User: The target is an ABC transporter permease from Bacteroidota, possibly a single domain of it. How can a nanobody satisfy a site that mixes greasy side chains, charges and backbone groups needing hydrogen bonds?

Target: MLMANVTPYLDETSVETCFKVEASCIFVKNGHLSETGLIENAAQTCATIVGQSFFDDKDKDGNKNKVVGYISAVKKVEVFALPKVGETITTKGELISRYDNEAFSSCTIASETFRNGELIVACTLNFLIHEV

Starting nanobody: EVQLVESGGGLVQPGRSLTLSCAASGFTVSNALMGWYRQAPGKQRELVAAINGDATVYADSVKGRFTISRDNAKNSIYLQMNSLRPEDTALYYCARFEFLSPGAFIIYWGQGTQVTVSS

Predicted starting complex, target first:
């Protein structure tokens, strides 16, 4: 399920998305987007940054054309509010560090989520990424 | 099986235009986060443009010159590249993001189509 829409800001190390909380979202509970939903919104926001890191100058397997990424650690999460159905949140992701080797890549990304300009979530997420 | 096939690359002069196409199979583009990336020799792959539903985003270096679009009937996305510059020279890749479960995703890539902007 898509938890983030691409929005007007993108550069080499940062991305911004928005997401309108709909009642049909599977992460909505009691009219609010859950903490799990907020982390998934952050993870989906960060995925486009992750995609920039993955291809060396040569195709090691010749036919490999996909990578798998996943959260390997939630190093920090602070939730100050849960947004309600009908509200729109804005999430900004920023690449803090990246490590690549032949087997995998690892990224640390900081994200901040806002509602009406007010910070409601701050996360630091580690991703592991490898070619399949 | 998900497949992405890019086409439309070639050698063009500065200031000219080119349209890249990405034909998708194994999924429906209308509900997918997709994008165009490019990679010049010796450089990291960079996101050029992305589309998700009606929302689009562009790298600052191409904003105003490039346009991403989707044709649901042909199950394809496109990159219209206007006012091409030598620094746009790169291998251009189509990408699709698939979100599986909380915290996990797959990025699918095509094989790329070469764009060379040179006198």
């Amino acid at each position: 399920m898509l938890m983030a829409n691409v929005t007007p800001y993108l550069d080499e190390t940062s991305v911004e998305t928005c997401f309108k909380v709909e009642a049909s979202c599977i992460f909505v509970k009691n009219g609010h987007l859950s903490e799990t939903g907020l982390i998934e919104n952050a993870a989906q926001t960060c995925a486009t940054i992750v995609g920039q890191s993955f291809f060396d100058d040569k195709d090691k397997d010749g036919n490999k054309n996909k990578v798998v990424g996943y959260i390997s650690a939630v190093k920090k999460v602070e939730v100050f509010a849960l947004p309600k159905v009908g509200e729109t949140i804005t999430t900004k992701g920023e690449l803090i560090s990246r490590y690549d080797n032949e087997a995998f890549s690892s990224c640390t990304i900081a994200s901040e989520t806002f509602r009406n300009g007010e910070l409601i979530v701050a996360c630091t997420l580690n991703f592991l990424i490898h070619e399949v | 099986e998900v497949q992405l096939v890019e086409s439309g690359g070639g050698l063009v002069q500065p200031g000219r235009s080119l349209t890249l196409s990405c034909a998708a199979s194994g999924f429906t583009v209308s509900n997918a986060l997709m994008g165009w990336y490019r990679q010049a020799p010796g450089k990291q792959r960079e996101l050029v443009a992305a589309i998700n539903g009606d929302a689009t985003v562009y790298a600052d270096s191409v904003k105003g010159r490039f346009t991403i679009s989707r044709d649901n009937a042909k199950n394809s996305i496109y990159l219209q590249m206007n006012s091409l510059r030598p620094e746009d020279t790169a291998l251009y890749y189509c990408a699709r993001f698939e979100f599986l479960s909380p915290g996990a995703f797959i990025i699918y890539w095509g094989q790329g189509t070469q764009v060379t902007v040179s006198s």

Model: It has to match each in shape and chemistry. Structures and outcomes here are all computed, with nothing measured. Numbering is sequential, not an antibody scheme, and each step is compared with the incumbent, the best design so far.

User: Binder V57 in CDR2 rests on target V6, and A104 in CDR3 grazes target G69 and Y70. What do V57S and A104E do?

Model: The modelled interaction gets stronger, and both changes carry forward. S57 lies against target V6, T7 and P8, and E104 against target Y70. Either closer fit could be responsible.

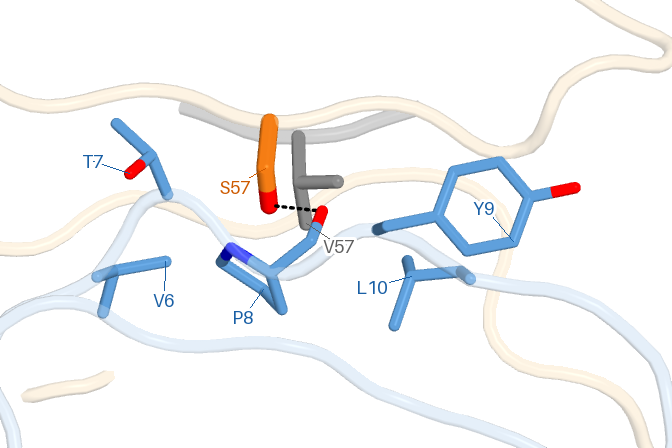
V57S beside target V6, T7 and P8, with the old side chain gray, the new orange and target residues blue. Here and below, any dashes link polar atoms that lie close in one sampled model; the text follows the consensus of the predictions, so the two can differ.

User: Binder N52 touches target L2 and hydrogen-bonds to target N5. What about N52K?

Model: It is inferior by the score. Lysine reaches both residues but loses the hydrogen bond, suggesting that the short amide fits better.

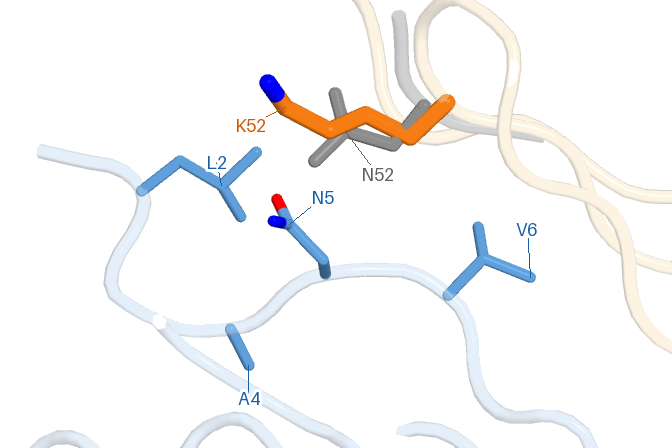
N52K beside target L2 and N5.

User: And F99Y, where the binder's ring meets target L2, Q44 and A47?

Model: A weaker binder is expected. Of those partners, tyrosine keeps only Q44, and binder N52 loses its bond to target N5. The added hydroxyl may be hard to accommodate.

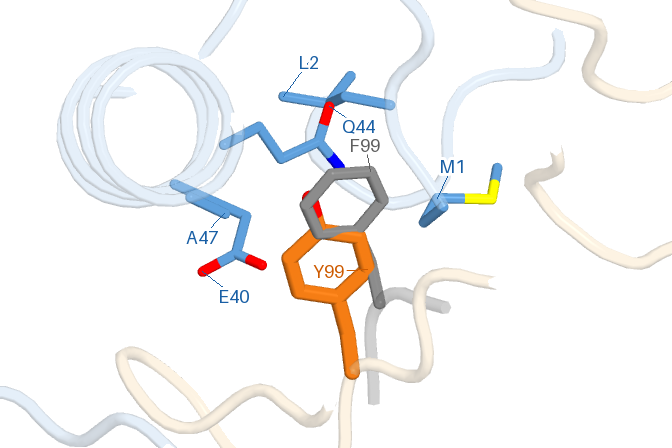
F99Y beside target L2, Q44 and A47.

User: What if that ring changes through F99T, along with E104T at the contact with target Y70?

Model: The modelled interaction gets far weaker. T104 still touches target Y70, while T99 hydrogen-bonds to target Q44 but leaves L2 and A47. Lost nonpolar contact is a plausible cause, though neither change is isolated.

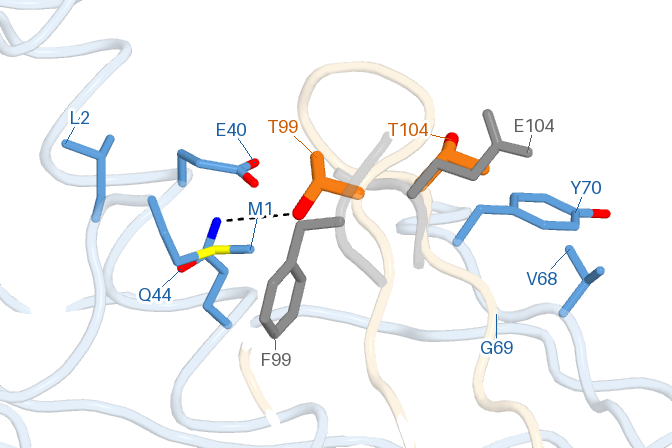
F99T and E104T with target L2, Q44 and Y70.

User: The backbone of binder G103 hydrogen-bonds to target E40 and I71. How does G103K fare?

Model: By the score, it is far inferior. The I71 bond survives, but the E40 bond goes, as does binder N52's bond to target N5. Glycine probably permits a close approach or turn that a side chain disrupts.

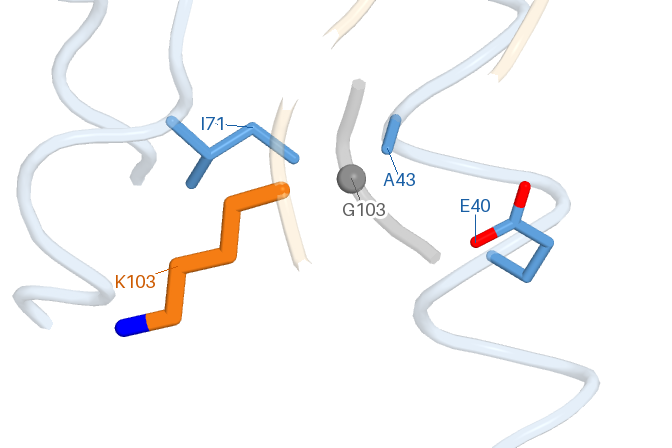
G103K beside target E40, A43 and I71.

User: Binder F105 sits among target A47, V50, G69 and F127, pairing backbones with G69, while binder I51 has no steady contact. What follows from I51V with F105D?

Model: This variant is expected to be a far weaker binder. It has no reliable placement, so new contacts cannot be read. Burying a charge among nonpolar groups is the likely problem, although I51V may contribute.

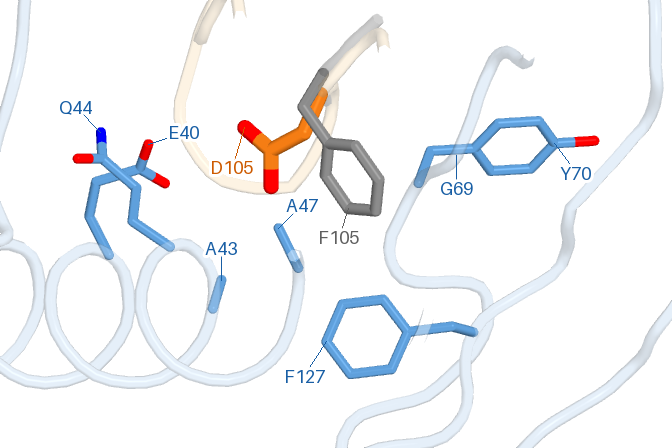
F105D laid onto the earlier design's pose, near target A47, G69 and F127.

User: And F105R at the same spot, with A59R, where the binder's alanine brushes target L10?

Model: It is far inferior by the score, again without a trustworthy pose. The site around binder F105 may tolerate neither charge, but A59R clouds that inference.

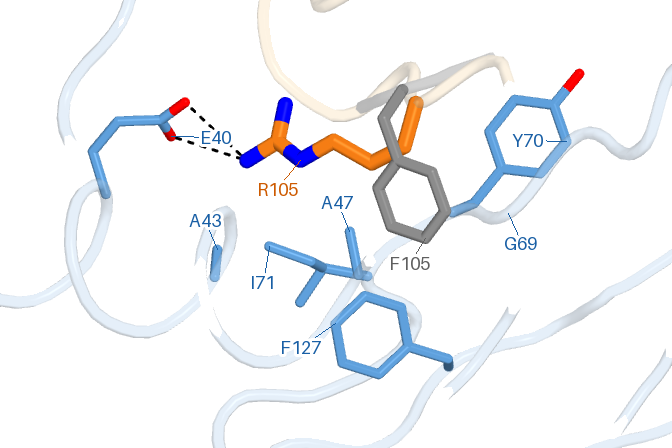
F105R near target A47, G69 and F127.

User: Binder S57 lies along target V6 to P8, and G103 bonds to target E40 and I71. What about S57I with G103I?

Model: The modelled interaction weakens greatly. I57 meets target T17 instead, suggesting a shifted pose. I103 holds target I71 but loses E40, as lysine did. That fits a need for glycine, though both changes may matter.

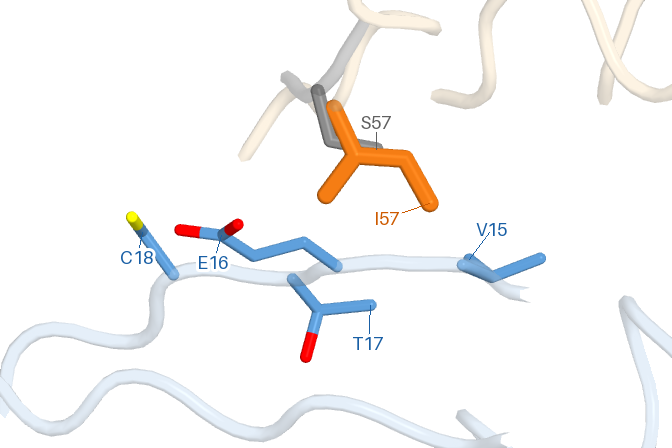
S57I near target T17, with the old binder laid onto the new pose.

User: Binder T56 skims target V6 and T7, and A59 skims target L10. How do T56A and A59L compare?

Model: The pair is superior by the score and joins the incumbent. A56 stays at the fringe, L59 rests on target D11, and binder S101 gains contact with target E40. Leucine's reach may help, but its share is unknown.

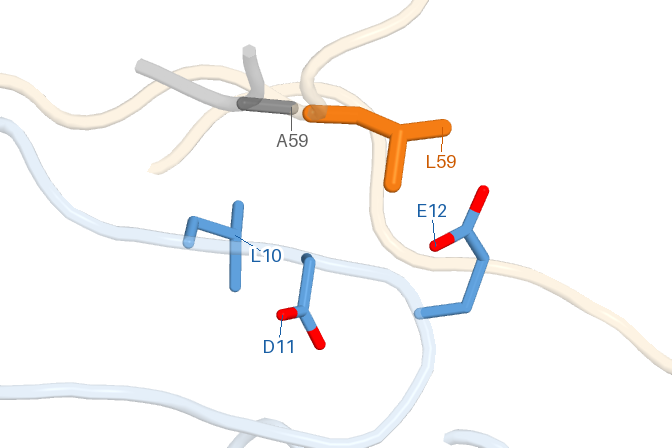
A59L beside target L10, D11 and E12.

User: In CDR1, binder L33 touches target L2. What does L33W do?

Model: It is expected to bind more weakly. Tryptophan spreads over target L2, A4, V6, T17, Q44 and T48, yet binder N52 loses its L2 contact and N5 bond. The bulky ring seems to displace a useful neighbour.

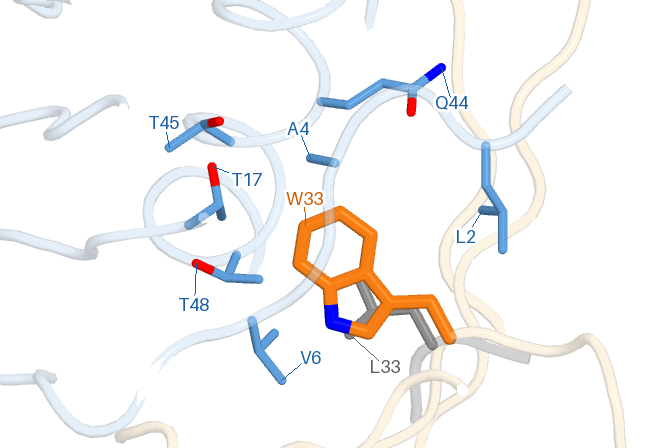
L33W among target L2, V6, Q44 and T48.

User: In this incumbent, N52 touches target L2 and hydrogen-bonds to target N5 and the V6 backbone. How does N52K fare here?

Model: The modelled interaction gets much weaker. Lysine keeps the L2 contact and N5 bond but loses the V6 bond. In both backgrounds, it apparently cannot reproduce asparagine's hydrogen bonding.

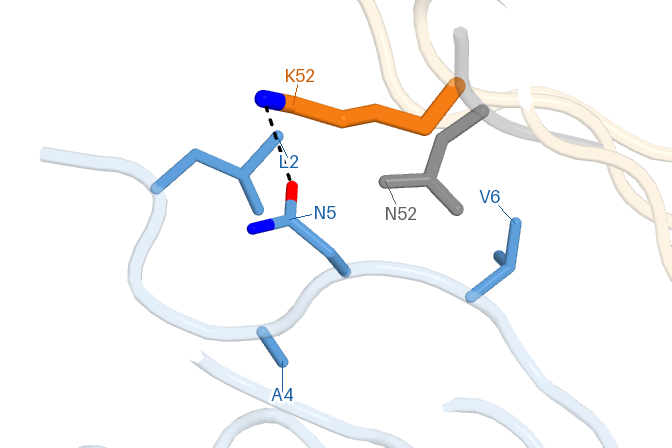
N52K beside target L2, N5 and V6.

User: Binder Y108 leans on target K66. What about Y108D?

Model: The two are about level by the score, so Y108 stays. Aspartate forms a salt bridge with K66, which perhaps only offsets the lost ring contact and the cost of shedding water.

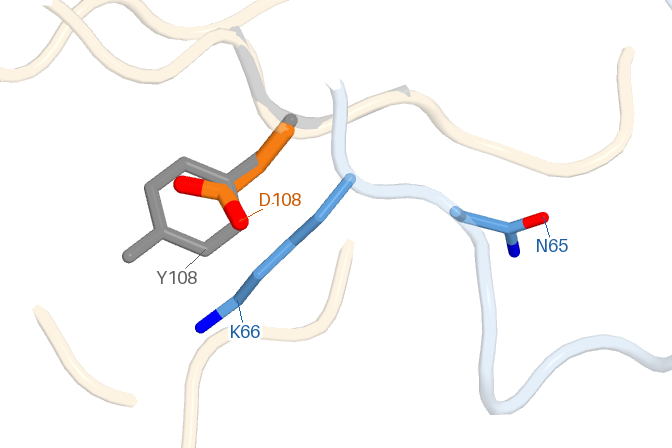
Y108D beside target N65 and K66.

User: And Y58M, where the binder's tyrosine just reaches target P8 and L10?

Model: A stronger binder is expected, and it becomes the incumbent. Methionine itself makes equally little contact, but binder L59 now touches target L10, binder D60 pairs backbones with L10, and binder Q44 meets target R98. The effect is probably indirect, letting neighbours settle closer.

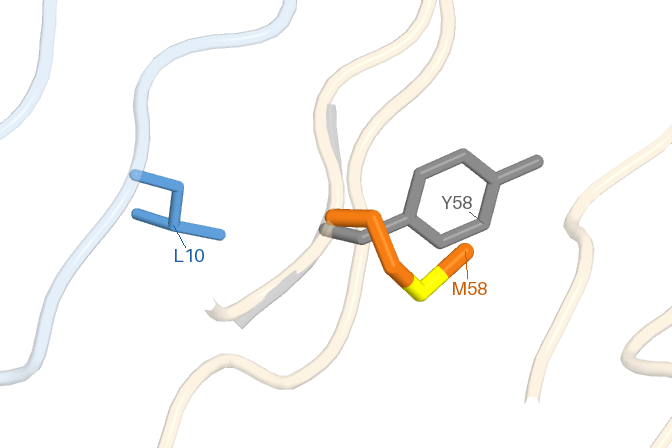
Y58M beside target L10.

User: Binder L33 now only grazes target L2, V6 and T48, while I106 rests on target K66. What do L33I and I106T give?

Model: This step is inferior by the score. I33 touches target L2 and T106 keeps K66, but binder N52 leaves L2, and binder S101 loses its contact with target F27 and its bond to E40. Those losses may explain it, with neither change singled out.

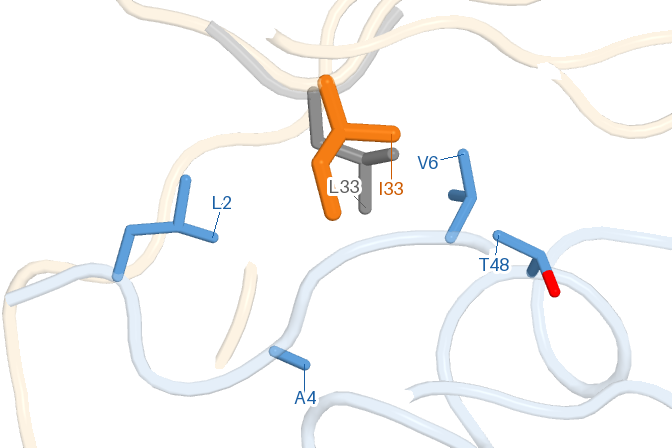
L33I beside target L2, V6 and T48.

User: Binder A56 skims target V6 to P8, and L59 spans target L10, D11 and E12. What about A56T with L59A?

Model: Restoring these starting residues weakens the modelled interaction. T56 remains peripheral, and A59 keeps only target L10. This again suggests that leucine's reach matters, though the positions change together.

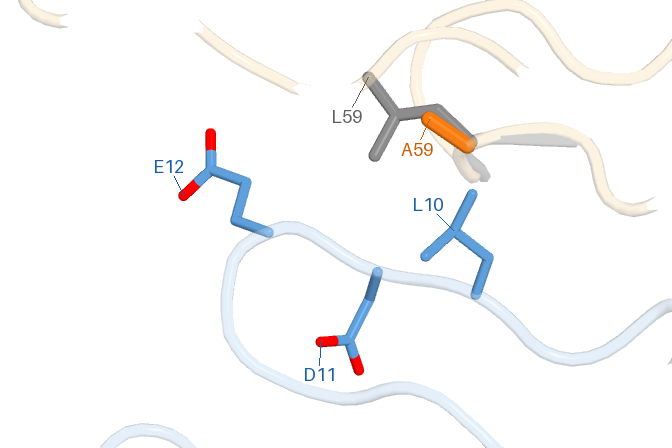
L59A beside target L10, D11 and E12.

User: Binder I107 touches target V67 and pairs with its backbone, while Y108 lies on target K66. How do I107Y and Y108S fare?

Model: They are expected to make a weaker binder. Y107 keeps V67 and adds target G51, which binder Y37 loses, and S108 hardly reaches target N65 or K66. Since tyrosine and aspartate both engage K66, letting go of it may be costly, as may crowding by Y107.

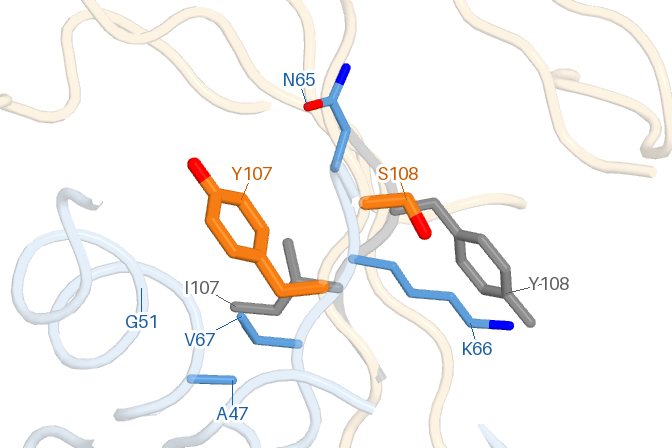
I107Y and Y108S with target G51, K66 and V67.

User: Which design ranks highest overall?

Model: The one carrying T56A, V57S, Y58M, A59L and A104E. It is far superior to the start by the score, and its interface is predicted with confidence.

Its sequence: EVQLVESGGGLVQPGRSLTLSCAASGFTVSNALMGWYRQAPGKQRELVAAINGDAASMLDSVKGRFTISRDNAKNSIYLQMNSLRPEDTALYYCARFEFLSPGEFIIYWGQGTQVTVSS

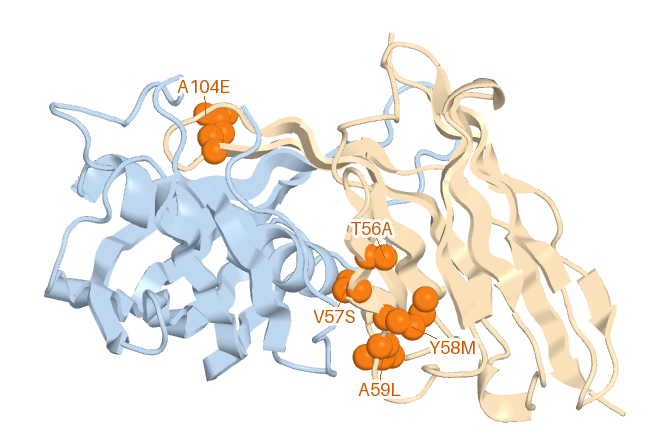
The final complex, with the target pale blue, the binder pale orange and side chains differing from the start as orange spheres.

User: What does this target want from a binder?

Model: The predictions favor a CDR3 that pairs backbones with the target's strand, through binder G103, F105 and I107 to target I71, G69 and V67. They favor glycine at 103 and phenylalanine at 99 and, less cleanly shown, at 105. Binder position 108 can meet target K66 with either a ring or an acid. Framework Y37 and L47 hold target T48 and Q52, though no step varies them.

Along the target's N-terminal loop, they favor binder N52 for hydrogen bonding and M58, apparently for positioning its neighbours. Small residues at 56 and 57, leucine at 59 and CDR3's E104 have support only from paired changes. They disfavor lysine at 52, a hydroxyl at 99, bulk at 33 or 103, and probably charge at 105. Added contact appears to be a poor trade when it costs existing hydrogen bonds.